A tryptophan on a β-strand is the landmark of this site on rat von Ebner gland protein 2, where hydrophobic strand residues lie among more polar loops.

Target sequence: QAFPTTEENQDVSGTWYLKAAAWDKEIPDKKFGSVSVTPMKIKTLEGGNLQVKFTVLISGRCQEMSTVLEKTDEPGKYTAYSGKQVVYSIPSAVEDHYIFYYEGKIHRHHFQIAKLVGRNPEINQEALEDFQNAVRAGGLNPDNIFIPKQSETCPLGSN

Starting minibinder, 87 residues: MKEKQAKILVELILEILKEVLSEEFYEEIKKILEEAVEKGYSTEEILETLFEQLDKIKEKGNPKQYEKAMFKITFYPFVASPFMSNQ

Backbone model:
């Protein structure tokens, strides 16, 4: 397995800020580091499925989107995209941080994406170093880590 | 509800692609994706259609536009992460 699995129960509910992402492809242009992102909100539903909500700015208007990650029998492992995507929620060695590892297929493209998320909008350097180590250990290229700019334009509500 | 999510997804995709594609390729993909929404495509079907069209850009000899589009769509948090599973 590229990333460690967990056998512990987890509570990933609440607001998360995307801190860094890595994928199994080359990053074509450093200018993508200026792309803004919004935080996401995760709610654990009865039964253990996860509702993920996020807000995007489209043509000056904030639009809310949501999706459901379906719980499996393995703690921290979910499925999505009609079963074509597997998502792992992996606690980071640094408190208040998680790694979400996505593996799946769209059309004929296979992809692996790791994302470091944190409870606070500020970057935690120790968490970033832990993420880089996990990316390397998982077989992704740590030199292909993208750090987005946080958006304040469309905050999710306190819920 | 799937129809609302598909429309929002296409609007976001088009806003992203406008930054990275030539006008010719952008307008071609825009027409295809907007027609897909009108035909009731799900978000999964929208993404399948999008990636098929991006492959055609690569085949037409514009790999730089393809790479930028693929990266931004895949890594942009909305489209790539919870986005790849937007059901």
């Amino acid at each position: 397995q590229a990333f460690p699995t967990t056998e512990e129960n987890q509570d990933v509910s609440g607001t998360w800020y995307l801190k860094a992402a890595a994928w199994d492809k080359e990053i074509p242009d450093k200018k993508f580091g200026s792309v803004s992102v919004t935080p996401m909100k995760i709610k654990t539903l009865e039964g253990g499925n996860l509702q993920v909500k996020f807000t995007v700015l489209i043509s000056g208007r904030c639009q809310e989107m949501s999706t459901v990650l379906e719980k499996t029998d393995e703690p921290g492992k979910y499925t999505a995209y009609s079963g074509k995507q597997v998502v792992y929620s992996i606690p980071s060695a640094v408190e208040d941080h998680y790694i979400f590892y996505y593996e799946g297929k769209i059309h004929r493209h296979h992809f692996q994406i790791a994302k470091l998320v944190g409870r606070n909008p500020e970057i935690n350097q120790e968490a970033l170093e832990d993420f880089q180590n996990a990316v390397r250990a998982g077989g992704l290229n740590p030199d292909n880590i993208f750090i987005p700019k946080q958006s304040e334009t469309c905050p999710l509500g306190s819920n | 509800m799937k129809e609302k999510q598909a429309k929002i997804l296409v609007e976001l995709i088009l806003e992203i692609l406008k930054e990275v594609l030539s006008e010719e390729f952008y307008e071609e993909i825009k027409k295809i994706l907007e027609e897909a929404v009108e035909k009731g495509y799900s978000t999964e079907e929208i993404l399948e259609t999008l990636f098929e069209q991006l492959d055609k850009i690569k085949e037409k000899g514009n790999p730089k536009q393809y790479e930028k589009a693929m990266f931004k769509i895949t890594f942009y948090p909305f489209v790539a992460s919870p986005f790849m599973s937007n059901q």

All structures and effects on binding are computed, not measured, and may be mistaken. Each trial is compared with the parent sequence, the best design so far. Residues belong to the binder unless marked as the target's.

Trial 1. What follows from E15W in helix 1, with E44K and E48Y in helix 3?

Result: Predicted affinity decreases, and the parent sequence stays. K44 gives up a salt bridge to target K84 and hydrogen bonds to target Y81 and S82. Y48 rests against target Y81 and H107 without the glutamate's hydrogen bonds, while W15 only grazes the target. The lost polar contacts may be the cost.

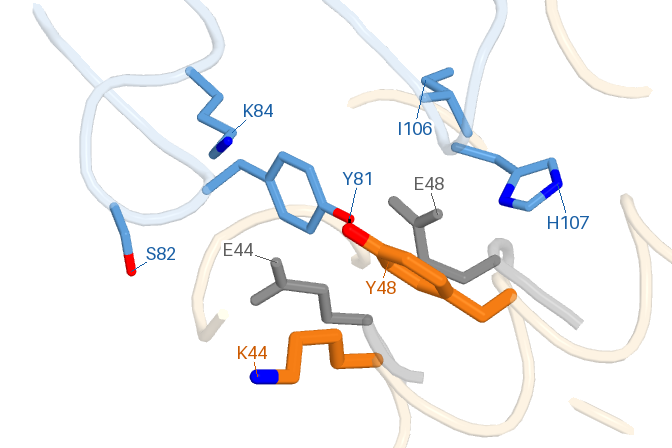
E48Y and E44K near target Y81, K84 and H107, with old side chains gray, new ones orange and target residues blue. The close-ups each come from a single predicted structure, whose polar contacts are dashed; the description keeps to bonds found in a majority of the models.

Trial 2. How do E44F in helix 3 and F71R in helix 4 fare?

Result: The pair is predicted to strengthen binding and is carried forward. F44 trades polar bonds for packing against target K84 and Q85. Position 71 leaves a hydrophobic cluster around target W23 and F32 to form a salt bridge with target E26. The binder also shifts, and neither substitution can be credited alone.

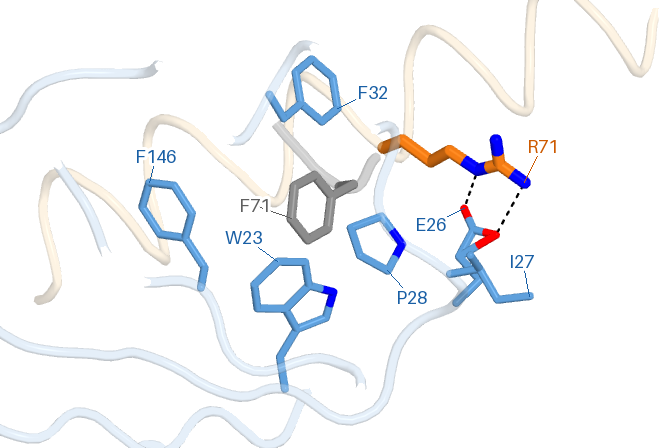
F71R among target W23, E26, P28 and F32.

Trial 3. What about K4R in helix 1, with F78L and A80L in helix 4?

Result: This design scores above the parent sequence and replaces it. R4 donates a hydrogen bond to the backbone of target E64, a plausible gain since lysine had no lasting partner. The smaller L78 retains target F111 but loses its other contacts, and position 80 still only brushes target V37.

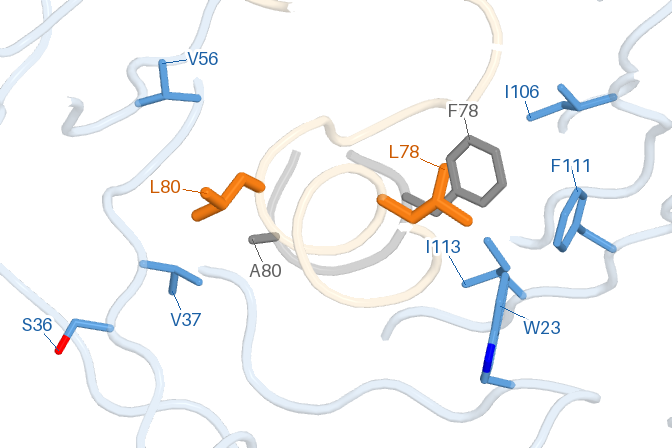
F78L and A80L with target V37, I106, F111 and I113.

Trial 4. What is the effect of Q5L in helix 1, T74Y in helix 4 and P82M in the tail, the C-terminal loop?

Result: Predicted affinity decreases sharply, and none is kept. Leucine cannot make Q5's hydrogen bond to the backbone of target S66. Y74 moves from target F111 to target K25 and H109, and M82 exchanges target V52 for V56. The binder shifts and R4 loses its bond, perhaps because the larger side chains fit poorly.

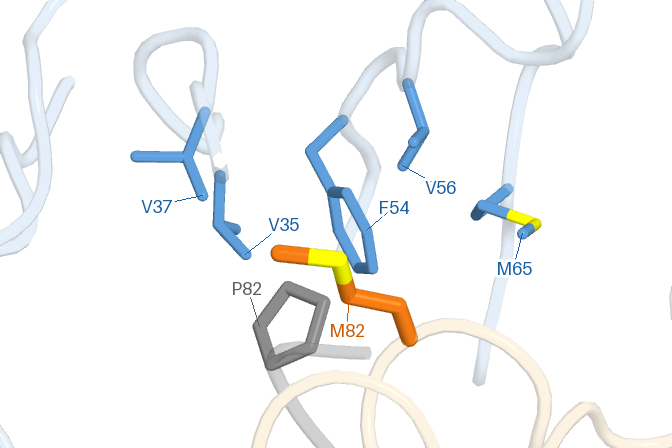
P82M near target F54 and V56, with the old binder laid onto the new pose.

Trial 5. How does the design respond to K72L and Y76R in helix 4, with S85G in the tail?

Result: The set is predicted to be advantageous and is adopted. L72 adds target P28 to its contact with target F32, while R76 lets go of target V35. The backbone at position 85 now bonds to target Y81 and Q85 instead of T67, and N86 pairs with the backbone of target V68. Glycine's flexibility may permit this arrangement.

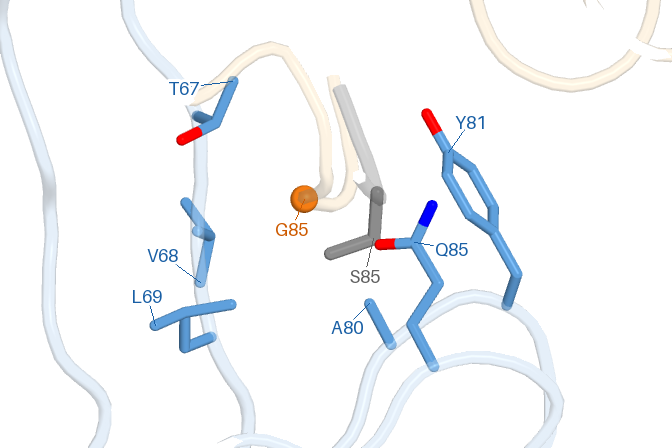
S85G with target T67, V68, Y81 and Q85.

Trial 6. What do E19K in helix 1 and N86D in the tail do?

Result: They are predicted to be tolerated, without gain, so the parent sequence stays. Position 19 has little contact either way. D86 swaps a hydrogen bond to target E70 for a close like charge, but its similar shape preserves contacts with target V68, A80 and Y81, which may suffice.

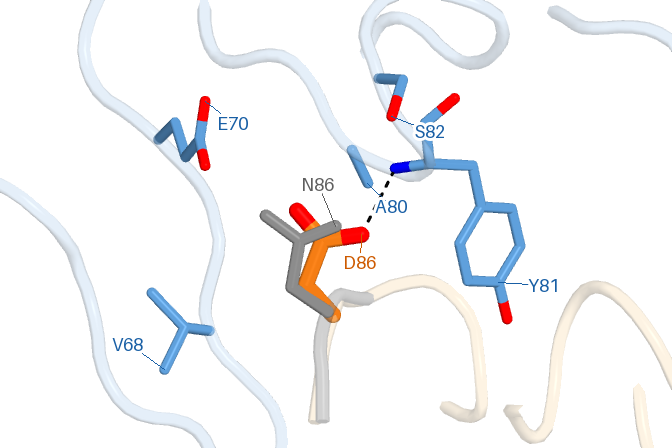
N86D beside target V68, E70, A80 and Y81.

Trial 7. Where do T43F and D55H in helix 3, with R71W in helix 4, leave the design?

Result: It scores far below the parent sequence and is dropped. F43 loses threonine's hydrogen bond to target Y81, and H55 loses aspartate's bonds to target H107 and H109. W71 leaves target E26 for the cluster around target W23. The added aromatic packing apparently cannot replace these polar contacts.

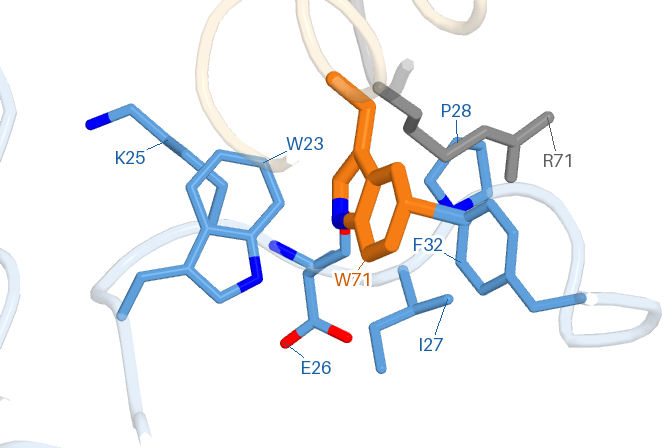
R71W among target W23, E26, P28 and F32.

Trial 8. What comes of F51V in helix 3, Y66Q in helix 4 and N86R in the tail?

Result: They are predicted to weaken binding greatly and are discarded. V51 no longer reaches target F111, R86 abandons the asparagine's hydrogen bonds, and the binder moves. Either loss could matter, whereas Y66 had little contact to lose.

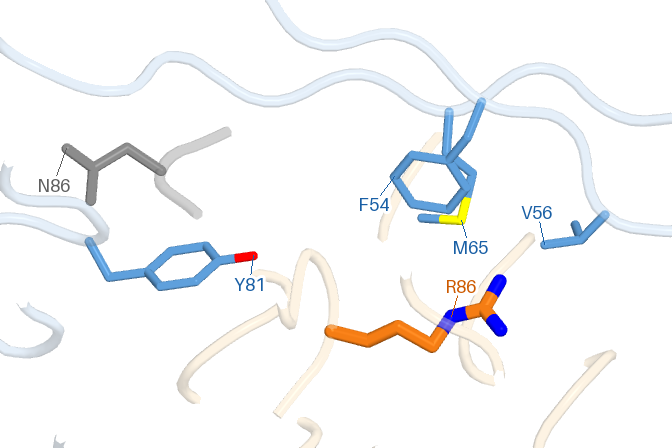
N86R near target F54, V56 and Y81, with the old binder laid onto the new pose.

Trial 9. How do Q5L, F51I and F75Y, in helices 1, 3 and 4, affect the design?

Result: Predicted affinity decreases steeply, so the parent sequence stands. Y75 adds a hydrogen bond to the backbone of target G33, but L5 again loses the bond to target S66. Both I51 and L78 lose touch with target I106 and F111, suggesting that this hydrophobic patch matters.

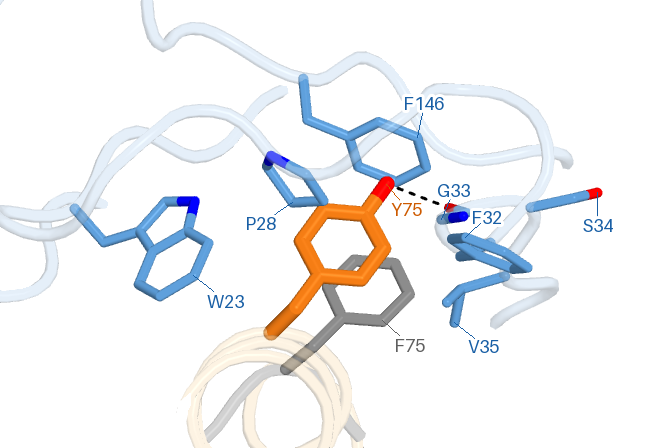
F75Y with target W23, P28, G33 and F146.

Trial 10. What happens with Q5K in helix 1, F44Y in helix 3 and N86L in the tail?

Result: The set is predicted to be damaging and is not kept. K5 preserves glutamine's contacts, and Y44 adds a bond to the backbone of target K105. The likelier culprit is L86, which loses the hydrogen bonds to target V68 and E70 and settles against target F54, T67 and Y81.

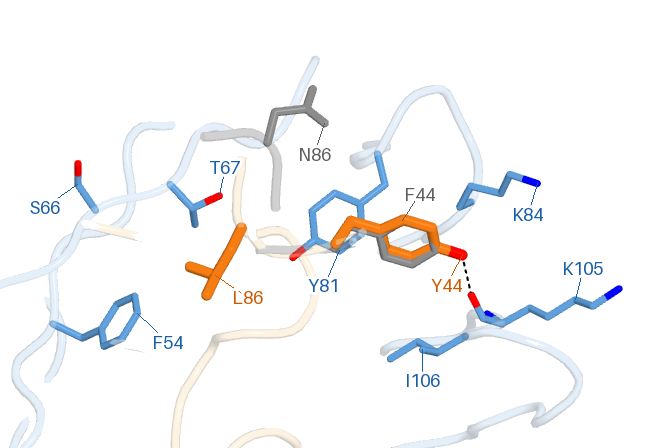
N86L and F44Y near target F54, Y81 and K105, with the old binder laid onto the new pose.

Trial 11. What about F44E in helix 3, with M84F and G85S in the tail?

Result: The design scores below the parent sequence, which stays. E44 regains hydrogen bonds but stops packing against target K84 and Q85. F84 loses methionine's contacts with target Q85 and Y102, S85 returns to target T67, and N86 unpairs from target V68. This fits a role for glycine without isolating it.

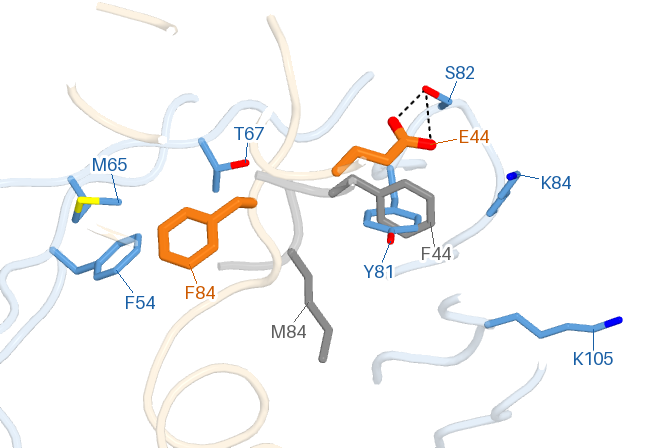
M84F and F44E with target T67, Y81, S82 and K84.

Trial 12. How do R4K and E11V in helix 1, with E48S in helix 3, compare?

Result: Predicted affinity is about unchanged, and the parent sequence remains. K4 and S48 lose bonds to the backbone of target E64 and H107, while V11 still lies against target I58. Those bonds may be dispensable, or offset by a new one from E15 to target S59.

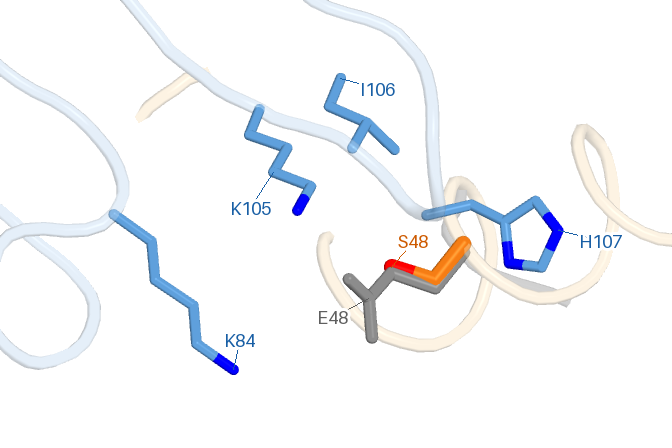
E48S beside target I106 and H107.

Trial 13. What is the effect of F44Y in helix 3, N62D in a loop and P82H in the tail?

Result: They score about level with the parent sequence and are not adopted. Y44 again bonds to target K105. H82 keeps target F54, loses target V52 and gains target M40 and K115, while position 62 stays off the interface. The contacts do not explain the lack of gain.

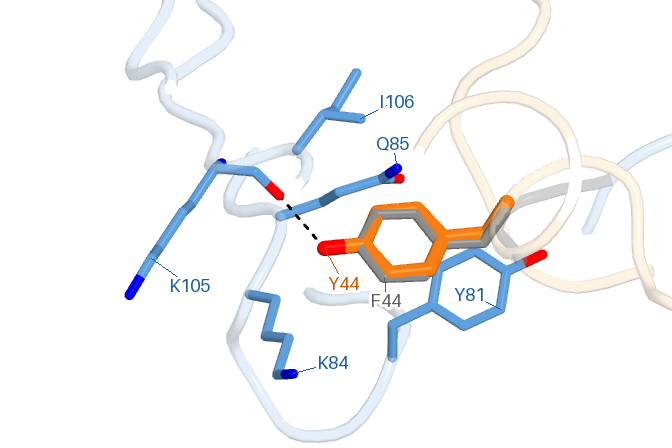
F44Y with target Y81, K84, Q85 and K105.

Trial 14. What follows from E19W in helix 1, with T74Y and L78I in helix 4?

Result: They are predicted to weaken binding and are set aside. W19 finds no stable partner. Y74 spreads across target W23, H109 and F111, while F51 and I78 lose that phenylalanine. I78 also loses the backbone bond to target K115. Tyrosine's bulk or isoleucine's branching may disturb the packing.

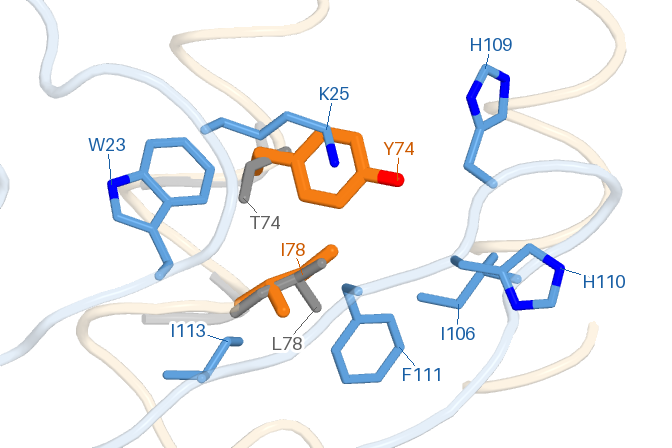
T74Y and L78I among target W23, I106, H109 and F111.

Trial 15. What do E15V in helix 1 and F83S in the tail do?

Result: Predicted affinity decreases, and neither is kept. V15 cannot make glutamate's hydrogen bond to the backbone of target S59. Small, polar S83 gives up the ring's packing against target F54, V56 and M65, probably leaving that hydrophobic surface less covered.

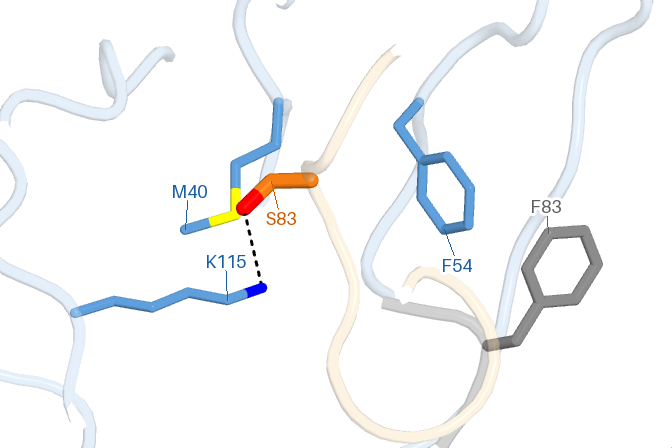
F83S near target M40, F54 and K115, with the old binder laid onto the new pose.

The best design comes from trial 5 and carries K4R, E44F, F71R, K72L, Y76R, F78L, A80L and S85G. It scores far above the start, and its interface is predicted with confidence.

Final sequence: MKERQAKILVELILEILKEVLSEEFYEEIKKILEEAVEKGYSTFEILETLFEQLDKIKEKGNPKQYEKAMRLITFRPLVLSPFMGNQ

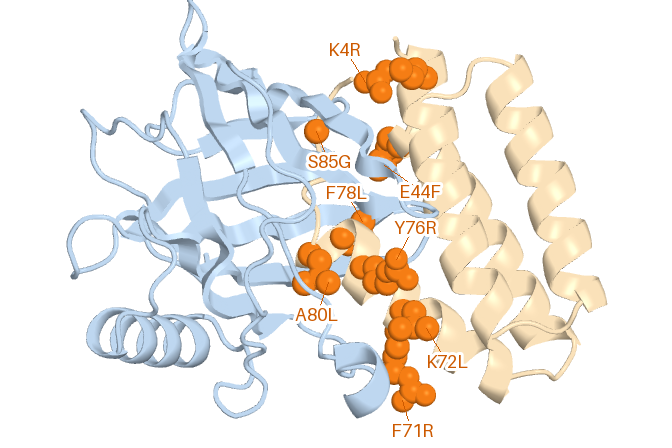
The final complex, with the target pale blue, the binder pale orange and side chains that differ from the start as orange spheres.

Because substitutions came in groups, preferences at single positions are inferences. The predictions favor a hydrophobic center: F51 and L78 against target I106 and F111, F75 against target W23, and F83 over target F54, V56 and M65. Around it they favor an aromatic ring at 44, arginine at 71, leucine at 72, and hydrogen-bonding side chains at 5, 43 and 55. In the tail they favor glycine at 85 followed by asparagine or aspartate. Positions 4, 11 and 62 appear more forgiving. The predictions argue against shrinking 51 or 83, placing tyrosine at 74, putting leucine or arginine at 86, and trading the polar contacts at 5, 43 and 55 for greasier or bulkier side chains.